User: The target is a MOSC domain-containing protein.

Target sequence: MEKKISMATIVSINISGSGGVPKLPLKTAIVRFEGVEGDLNRFRTERKNGDPGRAVSIFSMERILQLQEEGHPIDIGTAGENFTIEGIDWPKMEVGMMIRFGSTLIRLSEPCAPCSKIGGSFMENEFSRIDQNKRSGWSRWSASVIEEGAVSVGDAVYLEDI

Starting nanobody, with both chains numbered sequentially: QVQLQESGGGLVQAGGSLRLSCVASGRTISDDVMVWFRQAPGKERKFVAAIWLGSTIYAESVKGRFTISRDNAKNTVHLQMNSLKPEDTAVYYCHSDRYGSRPDYWGKGTQVTVSS

The predicted pose of the binder on its target:
């Protein structure tokens, strides 16, 4: 039996009660099928059109740091991600992958397409810097919630087989 | 000064019940994410239950047996623990966190021991 090995960690959990960006930190969050409790997300407000694949979003701490070193004003939560994660091999992320952290299980659904709403996070409004189609492995990811649960900052992040 | 004080722990036989309380002072907890964690000897601290604005969630190992609740008038969070098992033996900690980069707080813990 193969043991789980995690090299990834939850750095921040971010929500916005008013919607939009930036999202602000929370140390422990309740994760529902509809998204992170307390977060006003587009999936919840557009539920009648139904896309459970956009319940939550994740992003790379390493990509944020790299962009900051290049001079972009991006910071944790400013691109609107719910979970800021360090240690994931982002170029290897694919649709359908299952990721566990805390007591929550999510399934990756698609790379998030950036738009002008996050332009303030980038020099010269260059939000395409995190467009998966232009720079593979640099996007945020949307995900559906497979198991509701709780997650805390510092929790280990595991890729689950099956 | 913000303080969280847990009470209600003790020794109980398997199948029994306990009710833990966490009373907060120095801060109104009605807007906080309130969490119970537990830590068994030699183990990492683990999530048990959380409540925020009336929404609740439980670890799978306690679902159906434990109930978290909040009494805002008394600035108190409770954990009702029913059908206790020896595996529930741990120090139980109350945790208070507020959205928006405010400090979080921990209680000192209360021991729960479930004998077989």
């Amino acid at each position: 039996m193969e043991k789980k090995i995690s090299m990834a960690t939850i750095v921040s959990i971010n929500i916005s009660g008013s919607g939009g960006v930036p999202k602000l930190p929370l140390k422990t969050a309740i994760v529902r099928f509809e998204g992170v409790e307390g977060d006003l997300n587009r999936f919840r407000t557009e539920r009648k059109n139904g896309d459970p694949g956009r319940a939550v979003s994740i992003f790379s701490m390493e990509r944020i740091l790299q962009l900051q070193e290049e001079g972009h004003p991006i910071d944790i939560g400013t691109a609107g991600e719910n979970f800021t994660i360090e240690g994931i091999d982002w170029p290897k992320m694919e649709v359908g992958m299952m990721i566990r952290f805390g007591s929550t299980l999510i399934r990756l659904s698609e790379p998030c397409a950036p738009c002008s709403k996050i332009g303030g996070s980038f020099m010269e409004n260059e939000f395409s810097r995190i467009d998966q189609n232009k720079r593979s492995g640099w996007s945020r990811w949307s995900a559906s919630v497979i198991e509701e649960g709780a997650v805390s900052v510092g929790d280990a992040v595991y890729l689950e087989d099956i | 000064q913000v303080q969280l004080q847990e009470s209600g722990g003790g020794l109980v036989q398997a199948g029994g019940s306990l009710r833990l309380s966490c009373v907060a002072s120095g801060r109104t907890i009605s807007d906080d994410v309130m969490v119970w964690f537990r830590q068994a000897p030699g183990k990492e601290r683990k999530f048990v239950a959380a409540i925020w604005l009336g929404s609740t969630i439980y670890a799978e190992s306690v679902k159906g047996r434990f109930t978290i609740s909040r009494d805002n008038a008394k600035n108190t969070v409770h954990l009702q623990m029913n059908s206790l098992k020896p595996e529930d033996t741990a120090v139980y900690y109350c945790h208070s966190d507020r959205y928006g980069s405010r400090p979080d707080y921990w209680g000192k813990g209360t021991q729960v021991t479930v004998s077989s």

All structures and binding outcomes here are computed predictions, not measurements.

The first variant combines V33M and V35H in CDR1 with H95S in CDR3. V33 rests on the target's L26, V35 on its T28, and H95 grazes its K27 and T28. Could these mutations weaken the interaction?

Model: Yes, they likely weaken it greatly, and no reliable complex is predicted. Larger side chains may not fit where the valines sit, though the three effects cannot be separated.

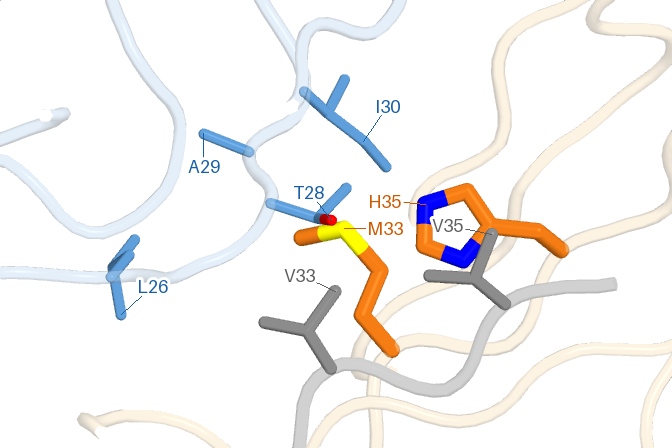
V33M and V35H near the target's L26, T28 and I30, with old side chains gray, new ones orange and target residues blue. Only one of the repeated predictions is pictured each time, with dashes for its possible hydrogen bonds; the text goes by what most predictions agree on, which may be fewer bonds.

User: In CDR2, I57 lies against the target's I30, E148 and G149. I57L would impair recognition. True?

Model: True, predicted recognition is severely impaired, with no dependable binding mode. Leucine is just as large and similarly hydrophobic but branches farther from the backbone, so shape probably matters here.

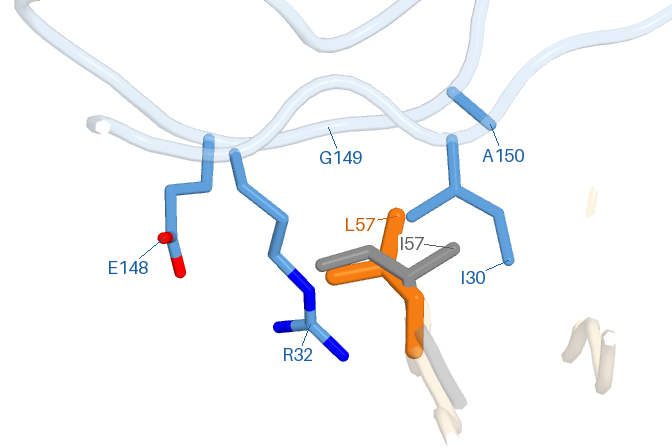
I57L beside the target's I30, E148 and G149.

User: Next come S55F in CDR2, with Y99P and G100A in CDR3. S55 hydrogen-bonds to the target's R32 and E37, Y99 covers its I15 and L24, and G100 forms a backbone-to-backbone hydrogen bond with its P25. Does this variant bind less well than the parent sequence?

Model: Yes, it is predicted to bind far less well and finds no convincing placement. Phenylalanine cannot make serine's side-chain hydrogen bonds, and proline and alanine restrict the CDR3 backbone. Any of these could contribute.

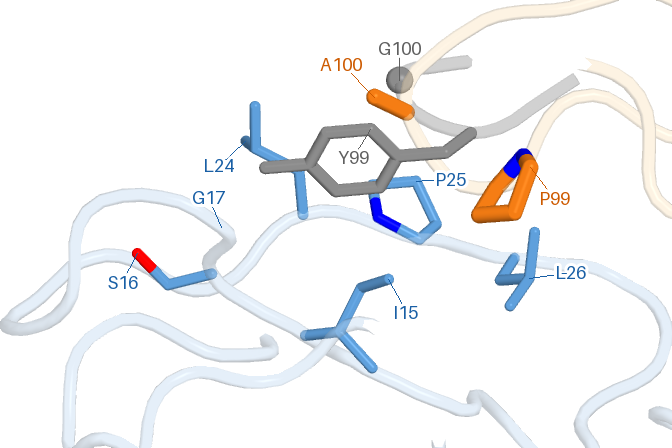
Y99P and G100A, overlaid on the parent's pose, near the target's I15, L24 and P25.

User: Could I57V, Y99N and S101Q together weaken the interaction? I57 meets the target's I30, E148 and G149, Y99 its I15 and L24, and S101 in CDR3 just brushes its P25.

Model: Yes, a large loss is expected, and the model cannot settle on a complex. Valine shortens one hydrophobic contact and asparagine puts a polar group against another, which may add up.

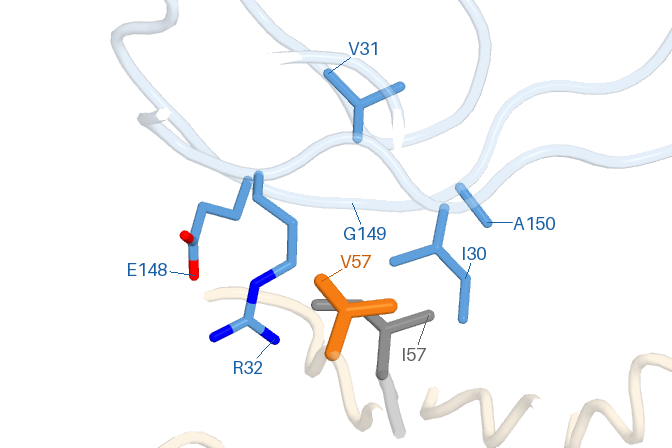
I57V near the target's I30, E148 and G149.

User: D97 in CDR3 lies against the target's K27 and hydrogen-bonds to its backbone. Would D97E impair recognition?

Model: Yes, predicted recognition is impaired. E97 keeps those contacts, reaches the target's L26 and bonds to its T28 backbone, while the binder's Y99 also gains L26. However, G100 loses its backbone bond to the target's P25. The longer side chain may shift the loop, costing more than the new contacts repay.

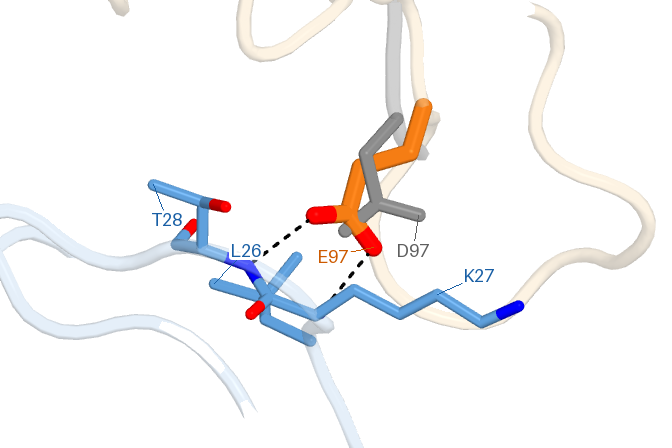
D97E alongside the target's L26, K27 and T28.

User: S101 has only a glancing contact with the target's P25. Does the S101L variant bind less well than the parent sequence?

Model: Yes, far less well in the prediction, which yields no trustworthy pose. So light a contact does not explain this. Perhaps a bulky hydrophobic residue favors a different CDR3 conformation.

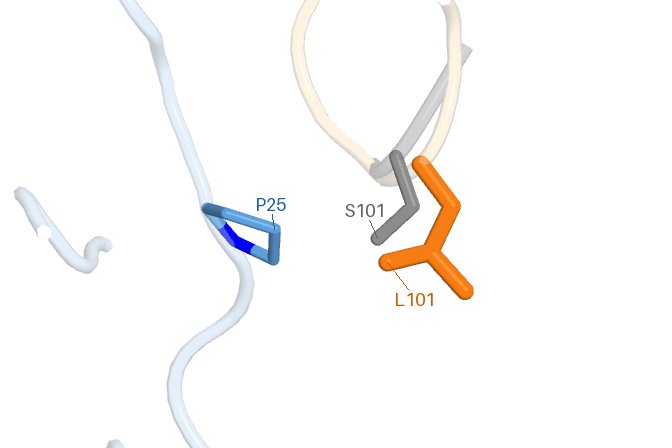
S101L next to the target's P25.

User: Take V35Q, Y99L and S101G. V35 touches the target's T28, Y99 its I15 and L24, and S101 skims its P25. Could this set weaken the interaction?

Model: Yes, it likely weakens it sharply, leaving the binding mode unresolved. Leucine stays hydrophobic, but glutamine is longer and more polar than valine, and glycine may loosen CDR3. No single mutation can be blamed.

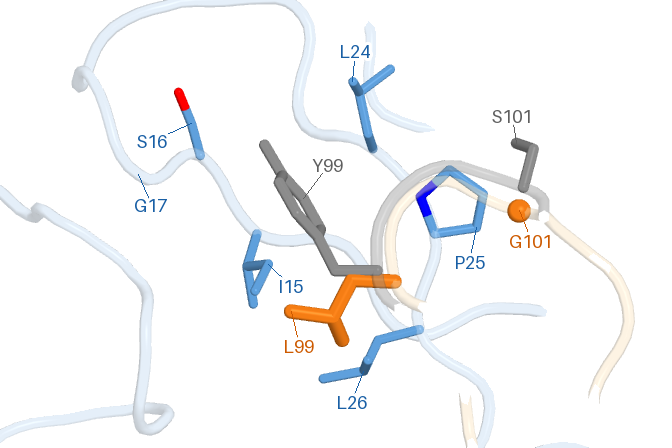
Y99L and S101G, superimposed on the parent's pose, by the target's I15, L24 and P25.

User: A50 in CDR2 contacts the target's I30, I57 its I30, E148 and G149, and Y99 its I15 and L24. Combining A50G, I57S and Y99G would impair recognition. True?

Model: True, recognition is expected to suffer badly, and no credible complex emerges. All three remove nonpolar surface, probably leaving too little to cover the target's hydrophobic residues.

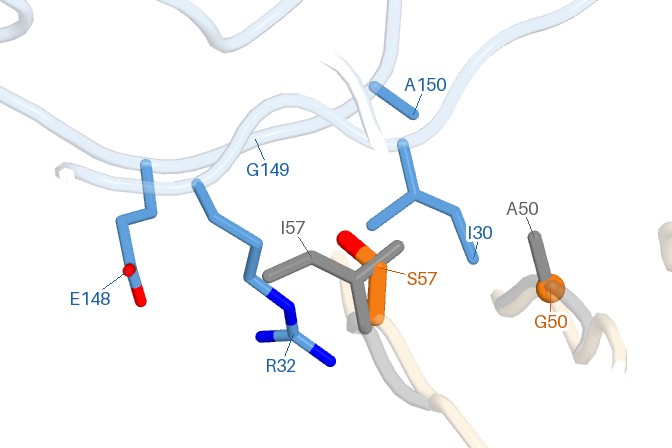
I57S and A50G, placed on the parent's pose, around the target's I30, E148 and G149.

User: D104 in CDR3 lies against the target's K27 and forms a salt bridge with it. Does the D104E variant bind less well than the parent sequence?

Model: Yes, predicted binding is weaker. E104 still touches K27 but loses the salt bridge, and a new hydrogen bond from the binder's Y99 to the target's G17 backbone does not compensate. The extra methylene probably misplaces the charge.

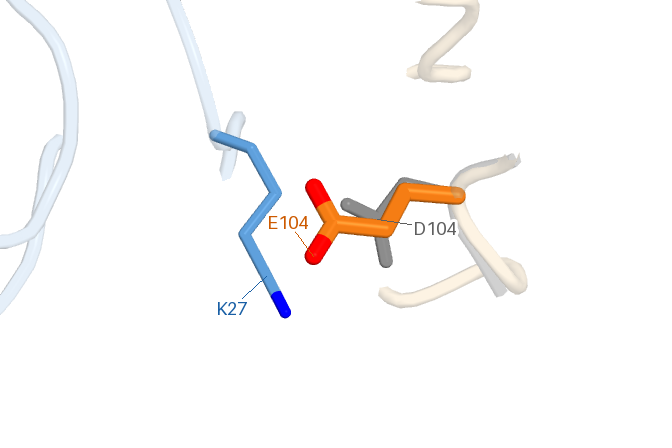
D104E beside the target's K27.

User: S55 sits against the target's E37 and hydrogen-bonds to both it and R32. Could S55N weaken the interaction?

Model: Yes, it likely weakens it a great deal, with no well-defined complex. Asparagine can also form hydrogen bonds, so the site seems to depend on serine's small size or the position of its hydroxyl.

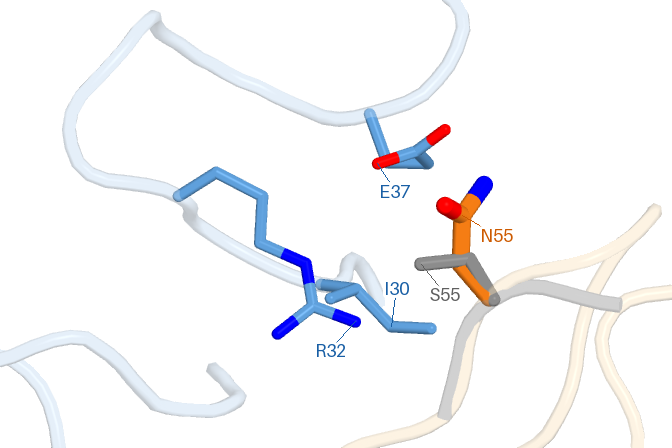
S55N, laid over the parent's pose, near the target's R32 and E37.

User: W52 in CDR2 spans the target's I15, L26, E37 and G38, Y99 covers its I15 and L24, and S101 grazes its P25. Would W52L, Y99V and S101D together impair recognition?

Model: No, predicted recognition stays about steady. L52 touches only E37, V99 keeps I15 and L24, and D101 still grazes P25. Neither large ring appears essential, although gains and losses could be cancelling. The parent sequence remains the starting nanobody.

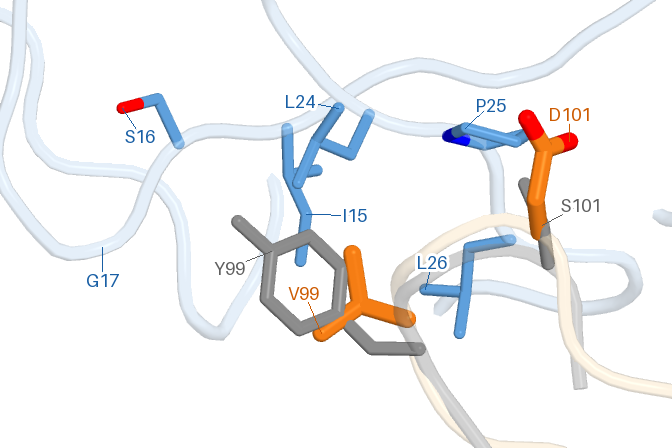
Y99V and S101D near the target's I15, L24 and P25.

User: Now consider V35W, A50V and R98Y. V35 meets the target's T28, A50 its I30, and R98 in CDR3 lightly touches its L26. Does this variant bind less well than the parent sequence?

Model: Yes, it is modelled as far weaker and has no reliable pose. Enlarging both 35 and 50 may crowd the target's strand, though R98Y could also play a part.

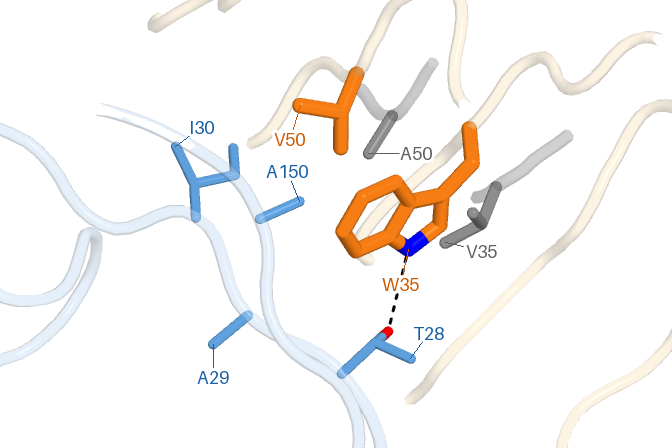
V35W and A50V facing the target's T28, I30 and A150.

User: Could I57D, D97H and R98K weaken the interaction? I57 lies on the target's I30, E148 and G149, D97 bonds to its K27 backbone, and R98 brushes its L26.

Model: Yes, a steep drop is predicted, without a convincing complex. Aspartate at 57 would bring negative charge near the target's hydrophobic I30 and acidic E148, while histidine removes the carboxylate at 97. Both are plausible causes, but neither is isolated.

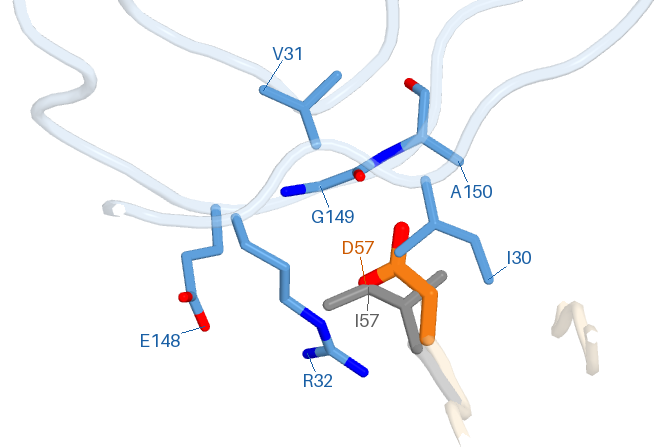
I57D, overlaid on the parent's pose, near the target's I30, E148 and G149.

User: T56 in CDR2 hydrogen-bonds through its backbone to the target's R32. T56S would impair recognition. True?

Model: True, recognition is predicted to be impaired. S56 keeps that bond, so the contacts offer no explanation. Threonine's branched side chain may help hold the backbone in an extended shape.

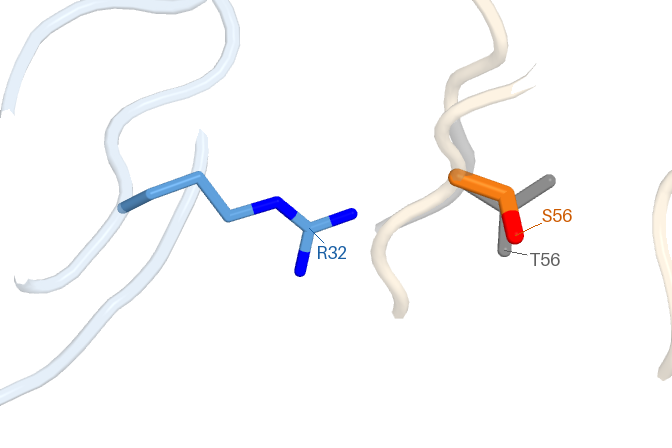
T56S by the target's R32.

User: Another variant has Y99V, S101D and R102Y, all in CDR3. Y99 covers the target's I15 and L24, S101 skims its P25, and R102 has no lasting contact. Does it bind less well than the parent sequence?

Model: No, it is predicted to bind better and becomes the parent sequence. V99 touches the target's L26 as well as I15 and L24, D101 still skims P25, and Y102 brushes K27. The binder's D97 gains a hydrogen bond to the target's T28 backbone.

Compact valine may nestle well in the hydrophobic patch, and trading arginine for tyrosine while adding aspartate makes the loop less positive near the target's K27. The earlier variant with Y99V and S101D also carried W52L, so the comparison cannot credit R102Y alone.

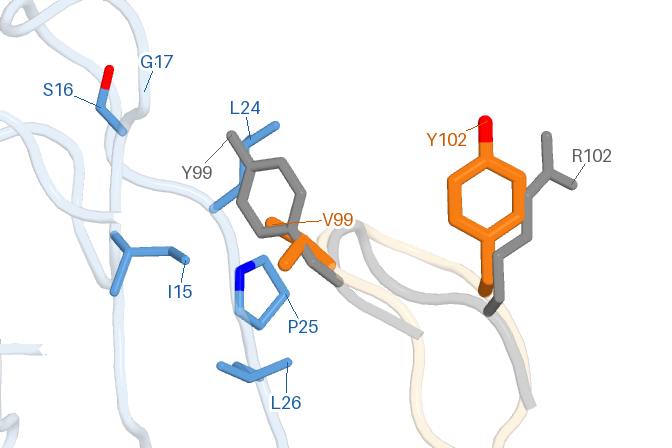
Y99V and R102Y with the target's I15, L24, P25 and L26.

User: V99 now sits among the target's I15, L24 and L26. Could V99P weaken the interaction?

Model: Yes, it likely does. P99 retains I15 and L26 but loses L24. Proline's ring probably covers less of the patch and may constrain the loop unfavorably.

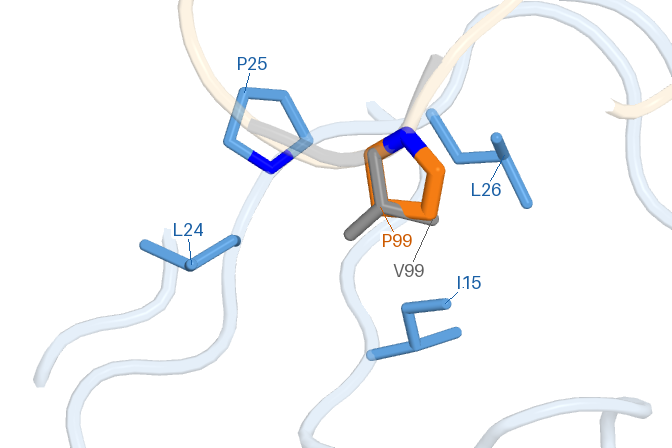
V99P among the target's I15, L24 and L26.

User: S55 bonds to the target's R32 and E37, R98 grazes its P25 and L26, and V99 contacts its I15, L24 and L26. Would S55T, R98Q and V99Y together impair recognition?

Model: Yes, predicted recognition is greatly impaired, and the pose becomes uncertain. Tyrosine at 99 is compatible with the starting complex, so suspicion falls more on threonine's added methyl at 55 or the loss of arginine at 98, though neither is tested alone.

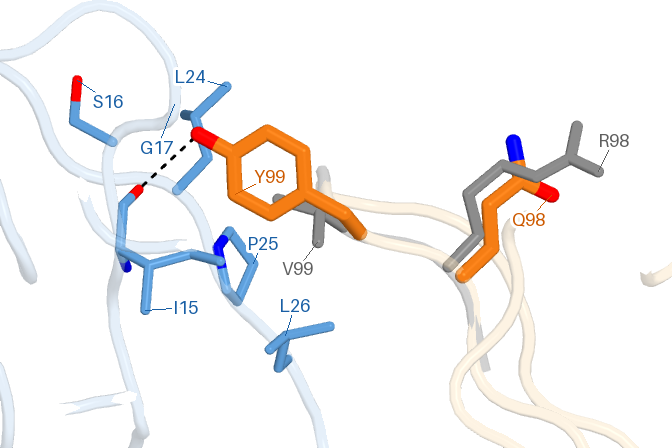
V99Y and R98Q near the target's I15, L24, P25 and L26.

User: In the current parent sequence, W52 touches the target's I15, E37 and G38. Does the W52Y variant bind less well?

Model: No, it is predicted to bind better, and W52Y is carried forward. Y52 touches only E37, so added contact does not explain the gain. A smaller ring with a polar hydroxyl may sit more comfortably beside that acidic residue.

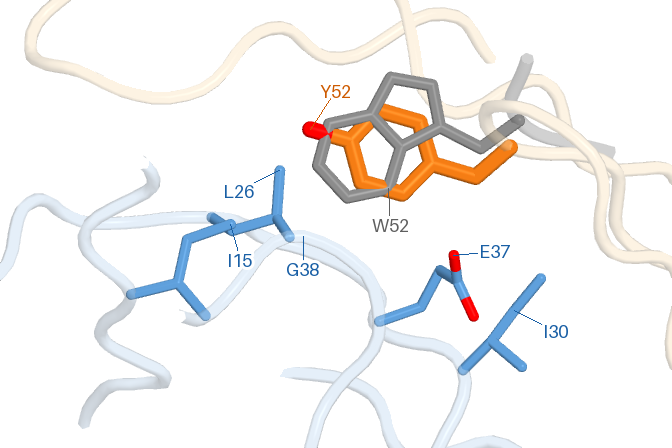
W52Y near the target's I15, E37 and G38.

User: Which design is best overall?

Model: The one carrying W52Y, Y99V, S101D and R102Y. Its modelled interface is confident, and it is predicted to bind far better than the starting nanobody.

Final sequence: QVQLQESGGGLVQAGGSLRLSCVASGRTISDDVMVWFRQAPGKERKFVAAIYLGSTIYAESVKGRFTISRDNAKNTVHLQMNSLKPEDTAVYYCHSDRVGDYPDYWGKGTQVTVSS

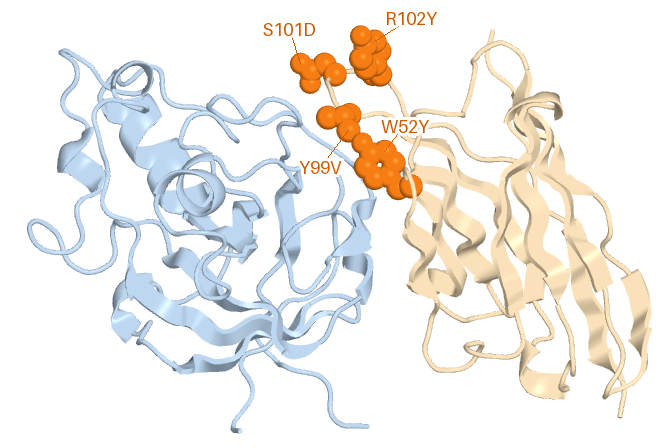
The whole final complex, with the target pale blue, the binder pale orange and side chains that differ from the start as orange spheres.

User: What does this target want from a binder?

Model: The predictions favor a close fit from CDR2. That means isoleucine at 57 against the target's I30, E148 and G149, a small serine at 55 bonding to its E37, threonine at 56 with its backbone bonded to its R32, and tyrosine over tryptophan at 52.

In CDR3, they favor a compact hydrophobic valine at 99 on the target's I15, L24 and L26, in company with D101 and Y102. G100 bonds to the target's P25 backbone and D97 to its K27 backbone. Aspartate beats glutamate at both 97 and 104, although D104 touches K27 without a salt bridge in the final model.

The binder's small V33, V35 and A50 meet the target's L26, T28 and I30, and framework F47 meets its A150. Changes at 33, 35 and 50 appear only in combinations, all predicted to be far weaker, so keeping them is the cautious choice.

The predictions argue against leucine at 101, proline at 99, and even conservative swaps such as I57L, S55N and T56S. They also caution against simply adding contacts: side-chain shape and backbone fit appear to matter more.